The target was 7,8-dihydroneopterin aldolase from Actinomycetes.

Target sequence: MFARHQSASGPTAGRGVRSEHTGAESVRPVRPARRDVIRLMGISAVGHHGVFEAEKREGQPFAVDVVMHVDVAEAAATDDLTKTVNYAEVGDLVAGFIMGEPFDLIETLADRIAGTILQTQPLAGTVEVTVHKPQAPLPHEFHDVQVTVVRDRADLEASR

Starting antibody Fv, numbered sequentially along each chain: VH: QVQLQESGGGLVNLGGSMTLSCVASGFTFFIAAMSWVRQTPEKTLELVAAIGQFGRRTYYPDTLKGRVTISRDNAKKTLYLQMSSLNFEDTALYYCARFSFLLSSLAYWGQGTTVTVSS VL: DIELTQSPPSLPVSLGDQVSISCRSSQSFPDFLGNIYLHWYLQKPGQSPKLVIYKLSNRFSGVPDRFSGSGSGTDFTLKISRVAAEDLGLYFCSQSYKVSITFGSGTKLEIK

Here is the predicted structure of the unmutated complex.
């Protein structure tokens, strides 16, 4: 087991429950979700996403960051690969979205990547996907254009 | 384990038509780009068709355009190749292959299905 | 399309030999980042092609380190430092620079 942030013996009865003993029963607190994350940062390739024909034809560099919220306690305790997210598969699918069939909007690209990660990695609870388009065809001087989407399993269900 | 199983080959008459199928398992099919590659009796390998993961983009060699069609059914995890106006040069072993974007190559191949064109 | 010419078409060897197979392209094909999408496949008798080397010099998973790929411009080489019995078969180079994937004509690696 890796380090924990929480305590197991809080006396606080949520919602103002008085702790007088309706019998000797202890309140079993719902353990808060762990705050563990797995990050895949800077997955980069040439892609053809954009609304302009020159973008679709010539392509440009894109990068994608993925942050997956997942409880890794069981995987760490058992050293069992099946108890965590398969980040090699996530890397492959992200690269395939970057290099594959283009979208007009990087908002769409980010949304589809997040949805596909949730669909293929059932242990991920919340996924944050950031798409970087540093050479976006804008008339201004800038360092980067980014879109971040945050999706959870409720978002996956609503989109079905 | 990536598995690709081709079917639908066999003997076909000159000028005829046929459809090949490839059933996929062991990977997430709807995010994978796919291809058909054939091997002639002389052992030459030729790309026949390629399709993007969403089915919106296809590629055909100029010599085959107009008489081959690649398609996919992501719900059935199945890739298709329709061929028409078959000639003797179409006699070959037809492979279903998965393109790996990370490796930038056809990394996984099926066992193939044989098409024989006769008169 | 990028044409690939392999040589030799047949390469008789003894086990333990060091061998080289040549592939030449009709033009150079680096992408914007300098990547060269030149790959090598081995097809053993009765089997489908198997990826050996991808993107010029990278060994595919499970491929022994006696295999190495190299090249520049239009000239590419697959080297096997000590040929083993499981290395025998038909070798193809392939390119995937654009949507048009092409293959070399093949080199048969065989005993004697």

All structures and outcomes here were predicted by a structural model and, though plausible, were never measured.

Round 1 changed R to K at VH position 56, in CDR-H2, and computationally the binder bound comparably to the starting design, which remained the template. VH R56 had held target E101 through a salt bridge, packing and a backbone hydrogen bond, whereas K only grazed it despite its like charge. New contacts from VH T28 and I31 to target E89 may have compensated.

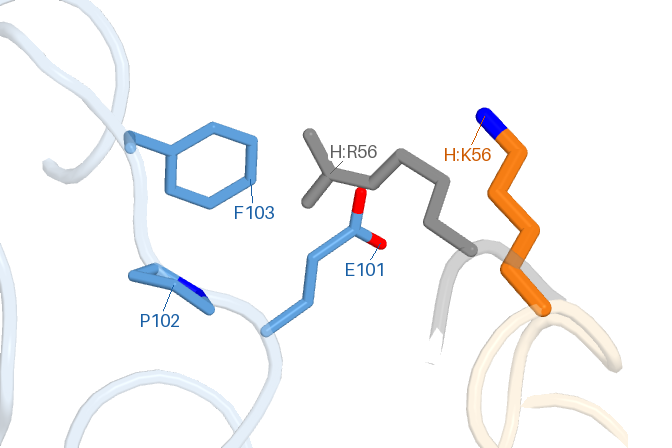
R to K at VH position 56, with the old side chain gray, the new one orange and target E101, P102 and F103 blue. The close-ups each come from a single predicted structure, whose polar contacts are dashed; the text follows the consensus of the predictions, so the two can differ.

Round 2 changed F to Y at VH position 54 and R to Y at VH position 57, both in CDR-H2, giving a weaker predicted hit than the template. VH Y54 still lay against target F97 and E101 but lost target F103 and its backbone hydrogen bond to E101, while VH Y57 gained such a bond. Neither change could be blamed alone, and both were dropped.

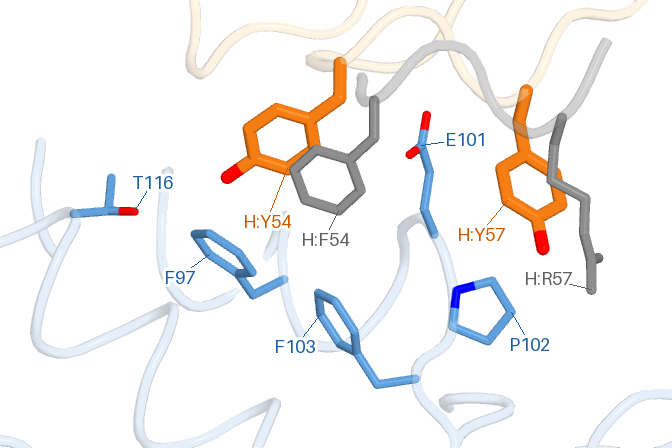
F to Y at VH position 54 and R to Y at VH position 57, near target F97, E101, P102 and F103.

In round 3, following F to H at VH position 30, in CDR-H1, predicted binding was essentially unaltered. The phenyl ring had rested on target T116, in a helix, and the more polar H only brushed target Q119. That packing seemed to matter little, and the template stood.

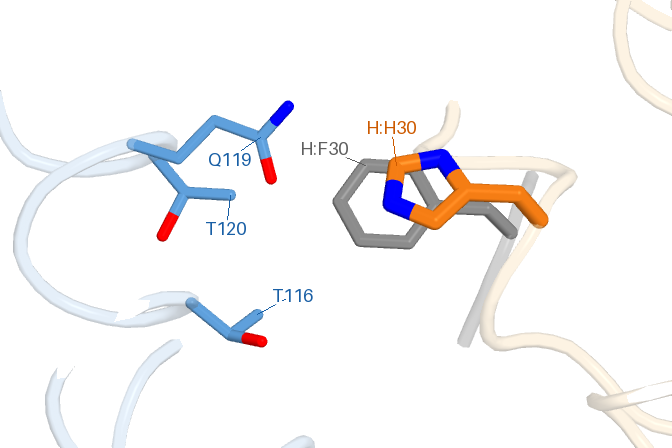
F to H at VH position 30, beside target T116, Q119 and T120.

Carrying R to L at VH position 57 and L to Y at VH position 102, in CDR-H3, the round 4 binder formed a modelled interaction that roughly matched the template's. VH L57 gave up target P102 but gained a backbone hydrogen bond to target E101, and VH Y102 lost the packing against target D92. Gains and losses may have cancelled, and neither change was kept.

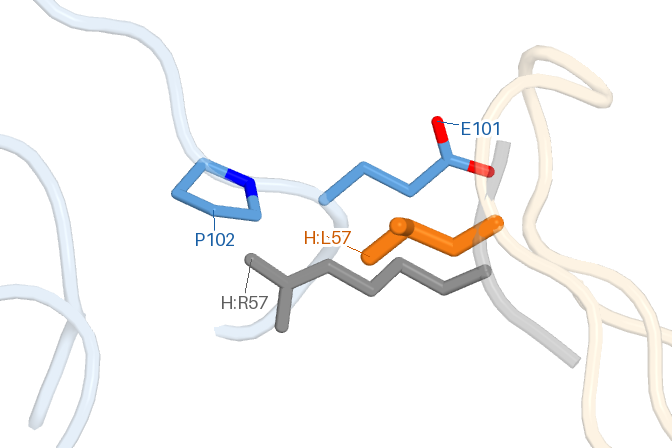
R to L at VH position 57, beside target E101 and P102.

In round 5, the form with Q to R at VH position 53, in CDR-H2, was predicted to grip the target about as tightly as the template. Q had hydrogen bonded to target G96 and E101, while the longer R reached the backbone of target L93 and lay against G96 and F97. The trade looked even and was not adopted.

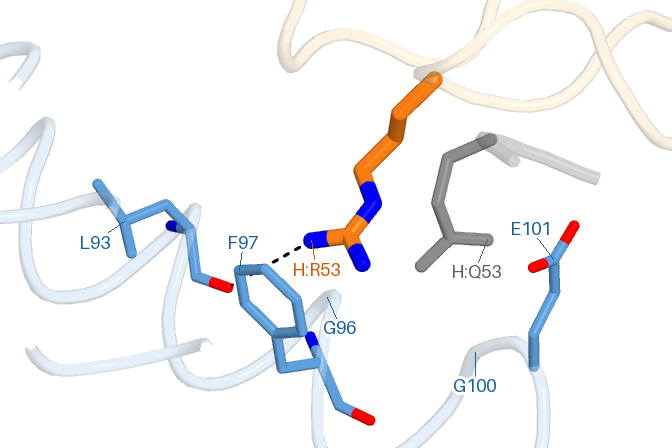
Q to R at VH position 53, among target L93, G96, F97 and E101.

Round 6 changed F to K at VH position 54, and computationally the binder bound more favorably than the template and replaced it. K abandoned the ring's packing against target F97 and F103 and only skimmed target E101, to which VH G55 and R56 also lost backbone hydrogen bonds. Meanwhile VH T28 and I31 engaged target E89, and VH F101 gained a backbone hydrogen bond to target D92. The E89 contacts had appeared without benefit in rounds 1 and 5, so closer seating of CDR-H3 on this helix was the likelier explanation.

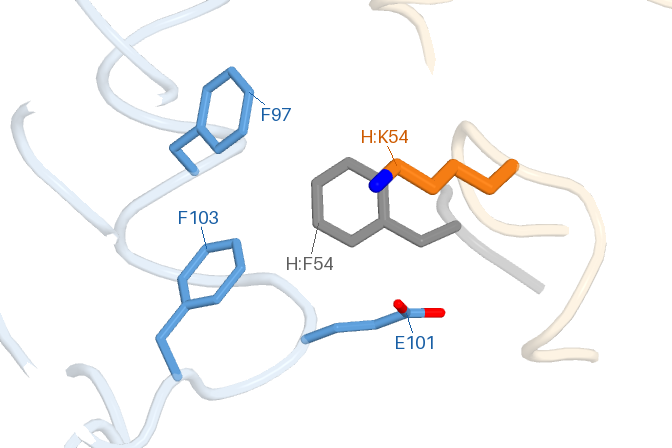
F to K at VH position 54, near target F97, E101 and F103.

Round 7 changed S to I at VH position 100, in CDR-H3, giving a stronger predicted hit that became the template. S had hydrogen bonded to target D92, which the new side chain hardly reached, so the contacts did not explain the gain. The branched, hydrophobic residue may have steadied the loop.

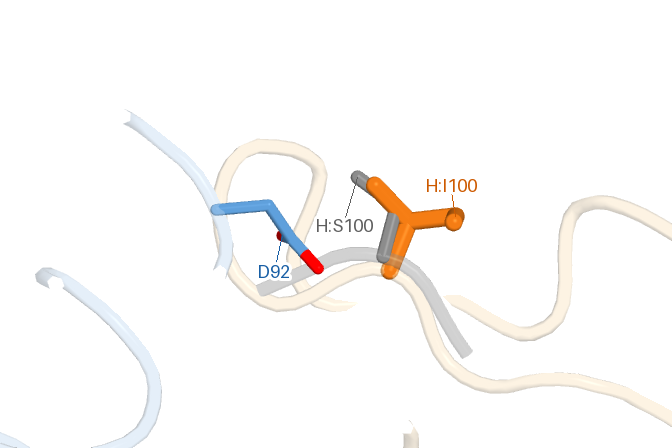
S to I at VH position 100, beside target D92.

In round 8, following F to M at VH position 101, in CDR-H3, predicted binding was greatly reduced, and F was retained. M preserved the contacts with target D92, A95 and G96 but lost target M99. VH Q53 also lost its hydrogen bond to target G96, and VL L33 left target P61. A broad, rigid ring probably covered this helix face, left open by small side chains, better than a flexible chain could.

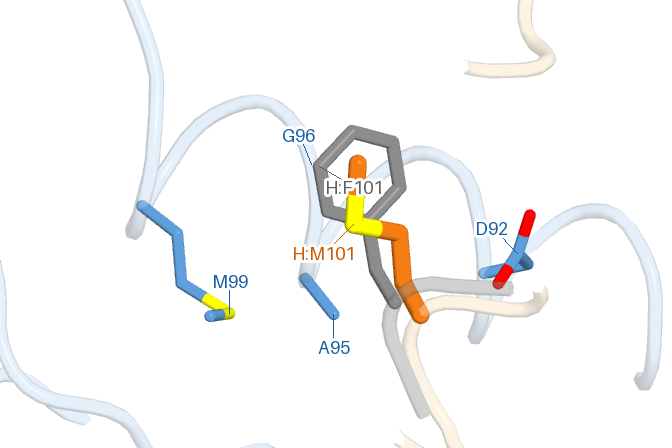
F to M at VH position 101, with target D92, A95, G96 and M99.

Carrying F to L at VL position 32, in CDR-L1, and K to E at VL position 98, in CDR-L3, the round 9 binder formed a stronger modelled interaction than the template. VL L32 stayed on target V46 and Q60 and exchanged G59 for P61, plausibly a better nonpolar fit against these strands. VL position 98 made no lasting contact before or after. Both changes entered the template, their separate effects unknown.

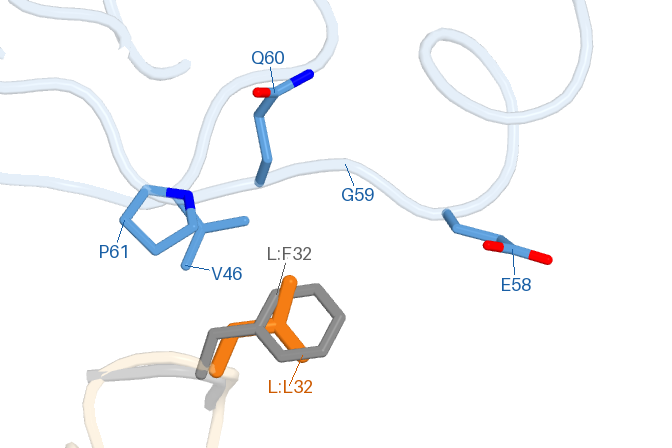
F to L at VL position 32, among target V46, G59, Q60 and P61.

In round 10, the form with R to N at VH position 56 was expected to grip about as tightly as the template, and was not kept. Neutral N lost the salt bridge to target E101, but VH K54 formed one instead, which suggested that the neighboring positive charge could stand in.

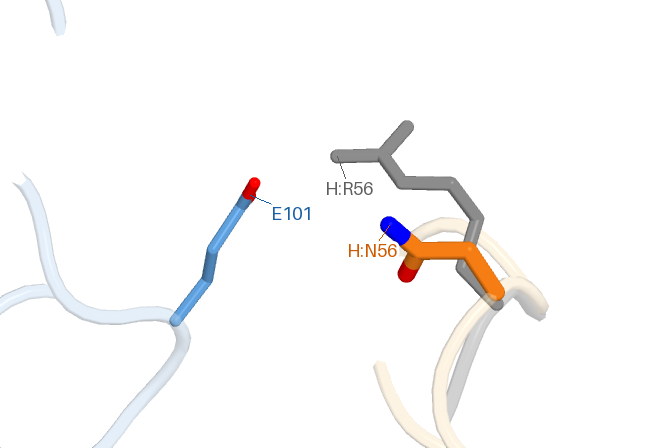
R to N at VH position 56, beside target E101.

Round 11 changed F to L at VH position 101 and L to F at VL position 33, in CDR-L1, and computationally the binder bound far less favorably than the template. VH F101 had covered the target helix, and VL L33 had nestled against target S44, A45, V46 and P61. The variant could not be placed reliably, so its contacts were unknown. Harm from losing the VH ring would agree with round 8, but the VL change could also have contributed, and both were discarded.

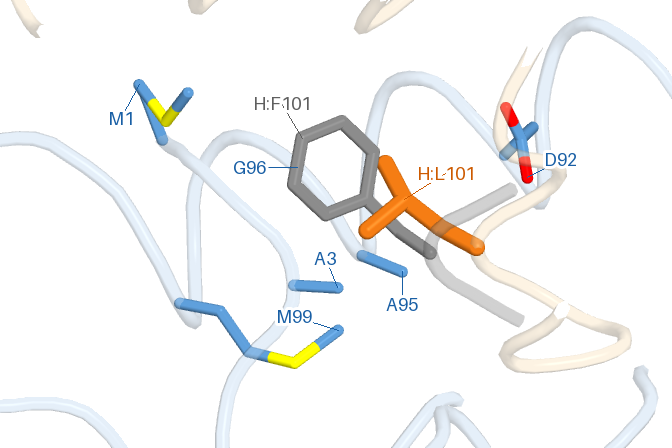
F to L at VH position 101, with target D92, A95, G96 and M99.

Round 12 changed R to T at VH position 57, giving a predicted hit comparable to the template, which stayed. R had hydrogen bonded to the backbone of target G100 and leaned on E101. The short T scarcely reached target F2 and E101, the binder shifted, and VL L32 left target Q60 and P61. The contacts did not explain why this cost so little.

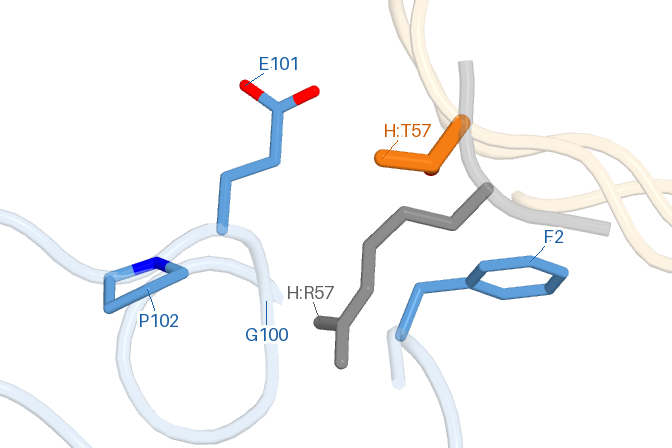
R to T at VH position 57, near target F2, G100 and E101.

In round 13, following F to Y at VH position 30 and G to R at VH position 55, in CDR-H2, predicted binding was reduced, and neither change was kept. VH Y30 held target T120 but lost Q119. VH R55 added a salt bridge to target E101 where G had made no stable contact, while the bridge from VH R98 to target D92 disappeared. The extra charge pairing apparently did not offset the losses, though neither change was tested alone.

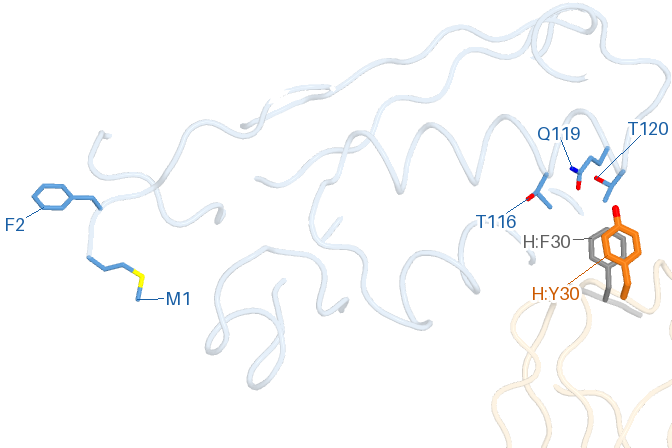
F to Y at VH position 30, near target T116, Q119 and T120.

Carrying S to P at VH position 104, in CDR-H3, the round 14 binder formed a computed interaction about equal to the template's. The nonpolar ring settled against target M99, which S had only brushed, but this seemingly added little and S stayed.

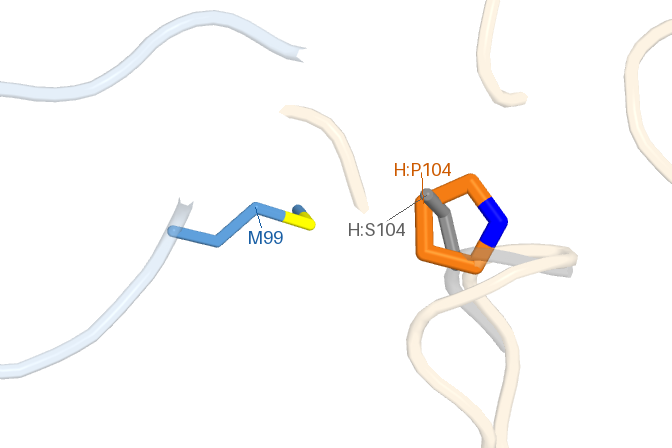
S to P at VH position 104, beside target M99.

In round 15, the form with R to D at VH position 98, in CDR-H3, was predicted to grip about as tightly as the template, and was not adopted. Reversing the charge removed the salt bridge to target D92 and shifted the binder, so that bridge appeared dispensable.

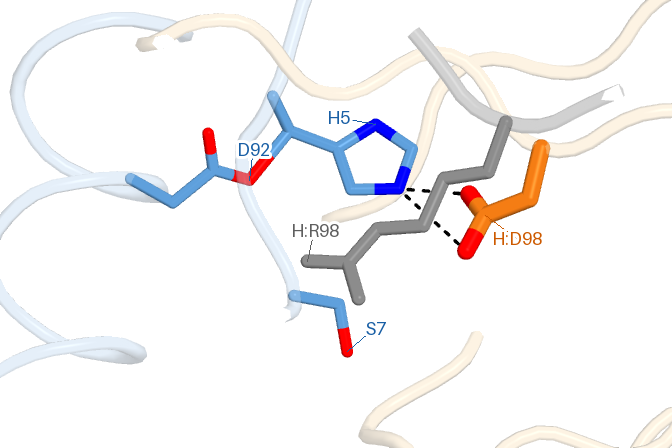
R to D at VH position 98, with target H5, S7 and D92.

Round 16 changed F to G at VH position 101 and L to F at VH position 102, and computationally the binder bound far less favorably than the template, which stood. Without a side chain, VH G101 only grazed the helix. VH F102 still met target D92 but lost G91 and A95. Both positions lost their backbone hydrogen bonds to target D92, and the binder shifted. The missing ring at VH position 101 was again a likely cause, though not isolated here.

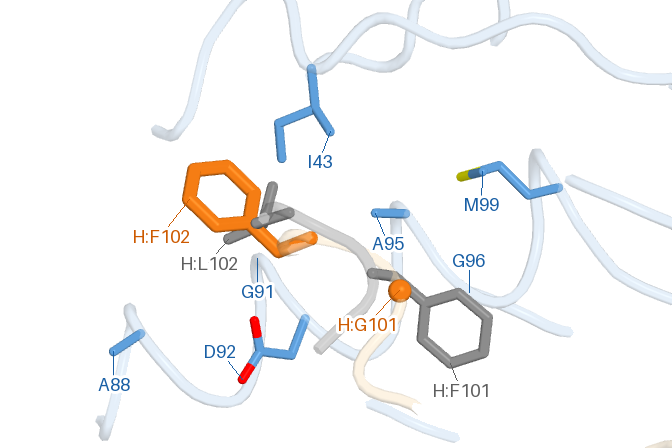
F to G at VH position 101 and L to F at VH position 102, with target G91, D92, A95, G96 and M99.

The best design was the round 9 template, predicted to bind far better than the start. It carried F to K at VH position 54, S to I at VH position 100, F to L at VL position 32 and K to E at VL position 98.

Final sequence: VH: QVQLQESGGGLVNLGGSMTLSCVASGFTFFIAAMSWVRQTPEKTLELVAAIGQKGRRTYYPDTLKGRVTISRDNAKKTLYLQMSSLNFEDTALYYCARFIFLLSSLAYWGQGTTVTVSS VL: DIELTQSPPSLPVSLGDQVSISCRSSQSFPDLLGNIYLHWYLQKPGQSPKLVIYKLSNRFSGVPDRFSGSGSGTDFTLKISRVAAEDLGLYFCSQSYEVSITFGSGTKLEIK

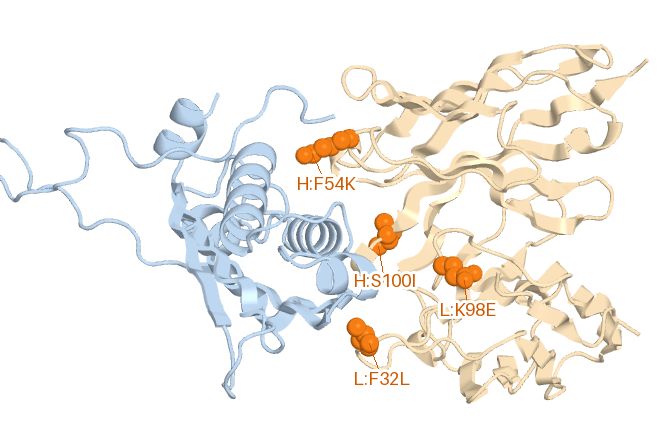
The final complex, with the target pale blue, the binder pale orange and side chains that differ from the start as orange spheres.

Overall, the predictions favored a binder seated on the target helix from E89 to M99, with aromatic F at VH position 101 and L at VH position 102 packing against it and making backbone hydrogen bonds to target D92. Polar VH T28 and nonpolar I31 met target E89, VH F30 rested on target Q119 and T120, and aliphatic VL L32 and L33 covered target V46 and P61. The predictions preferred K to F at VH position 54 and I to S at VH position 100, and supported VL L32 and E98 only as a pair. Single changes at VH positions 30, 53, 56, 57, 98 and 104 were tolerated, and no individual salt bridge looked essential. The paired changes of rounds 2 and 13 were disfavored, but the clearest thing to avoid was replacing VH F101, since every variant lacking that ring was predicted to bind far more weakly.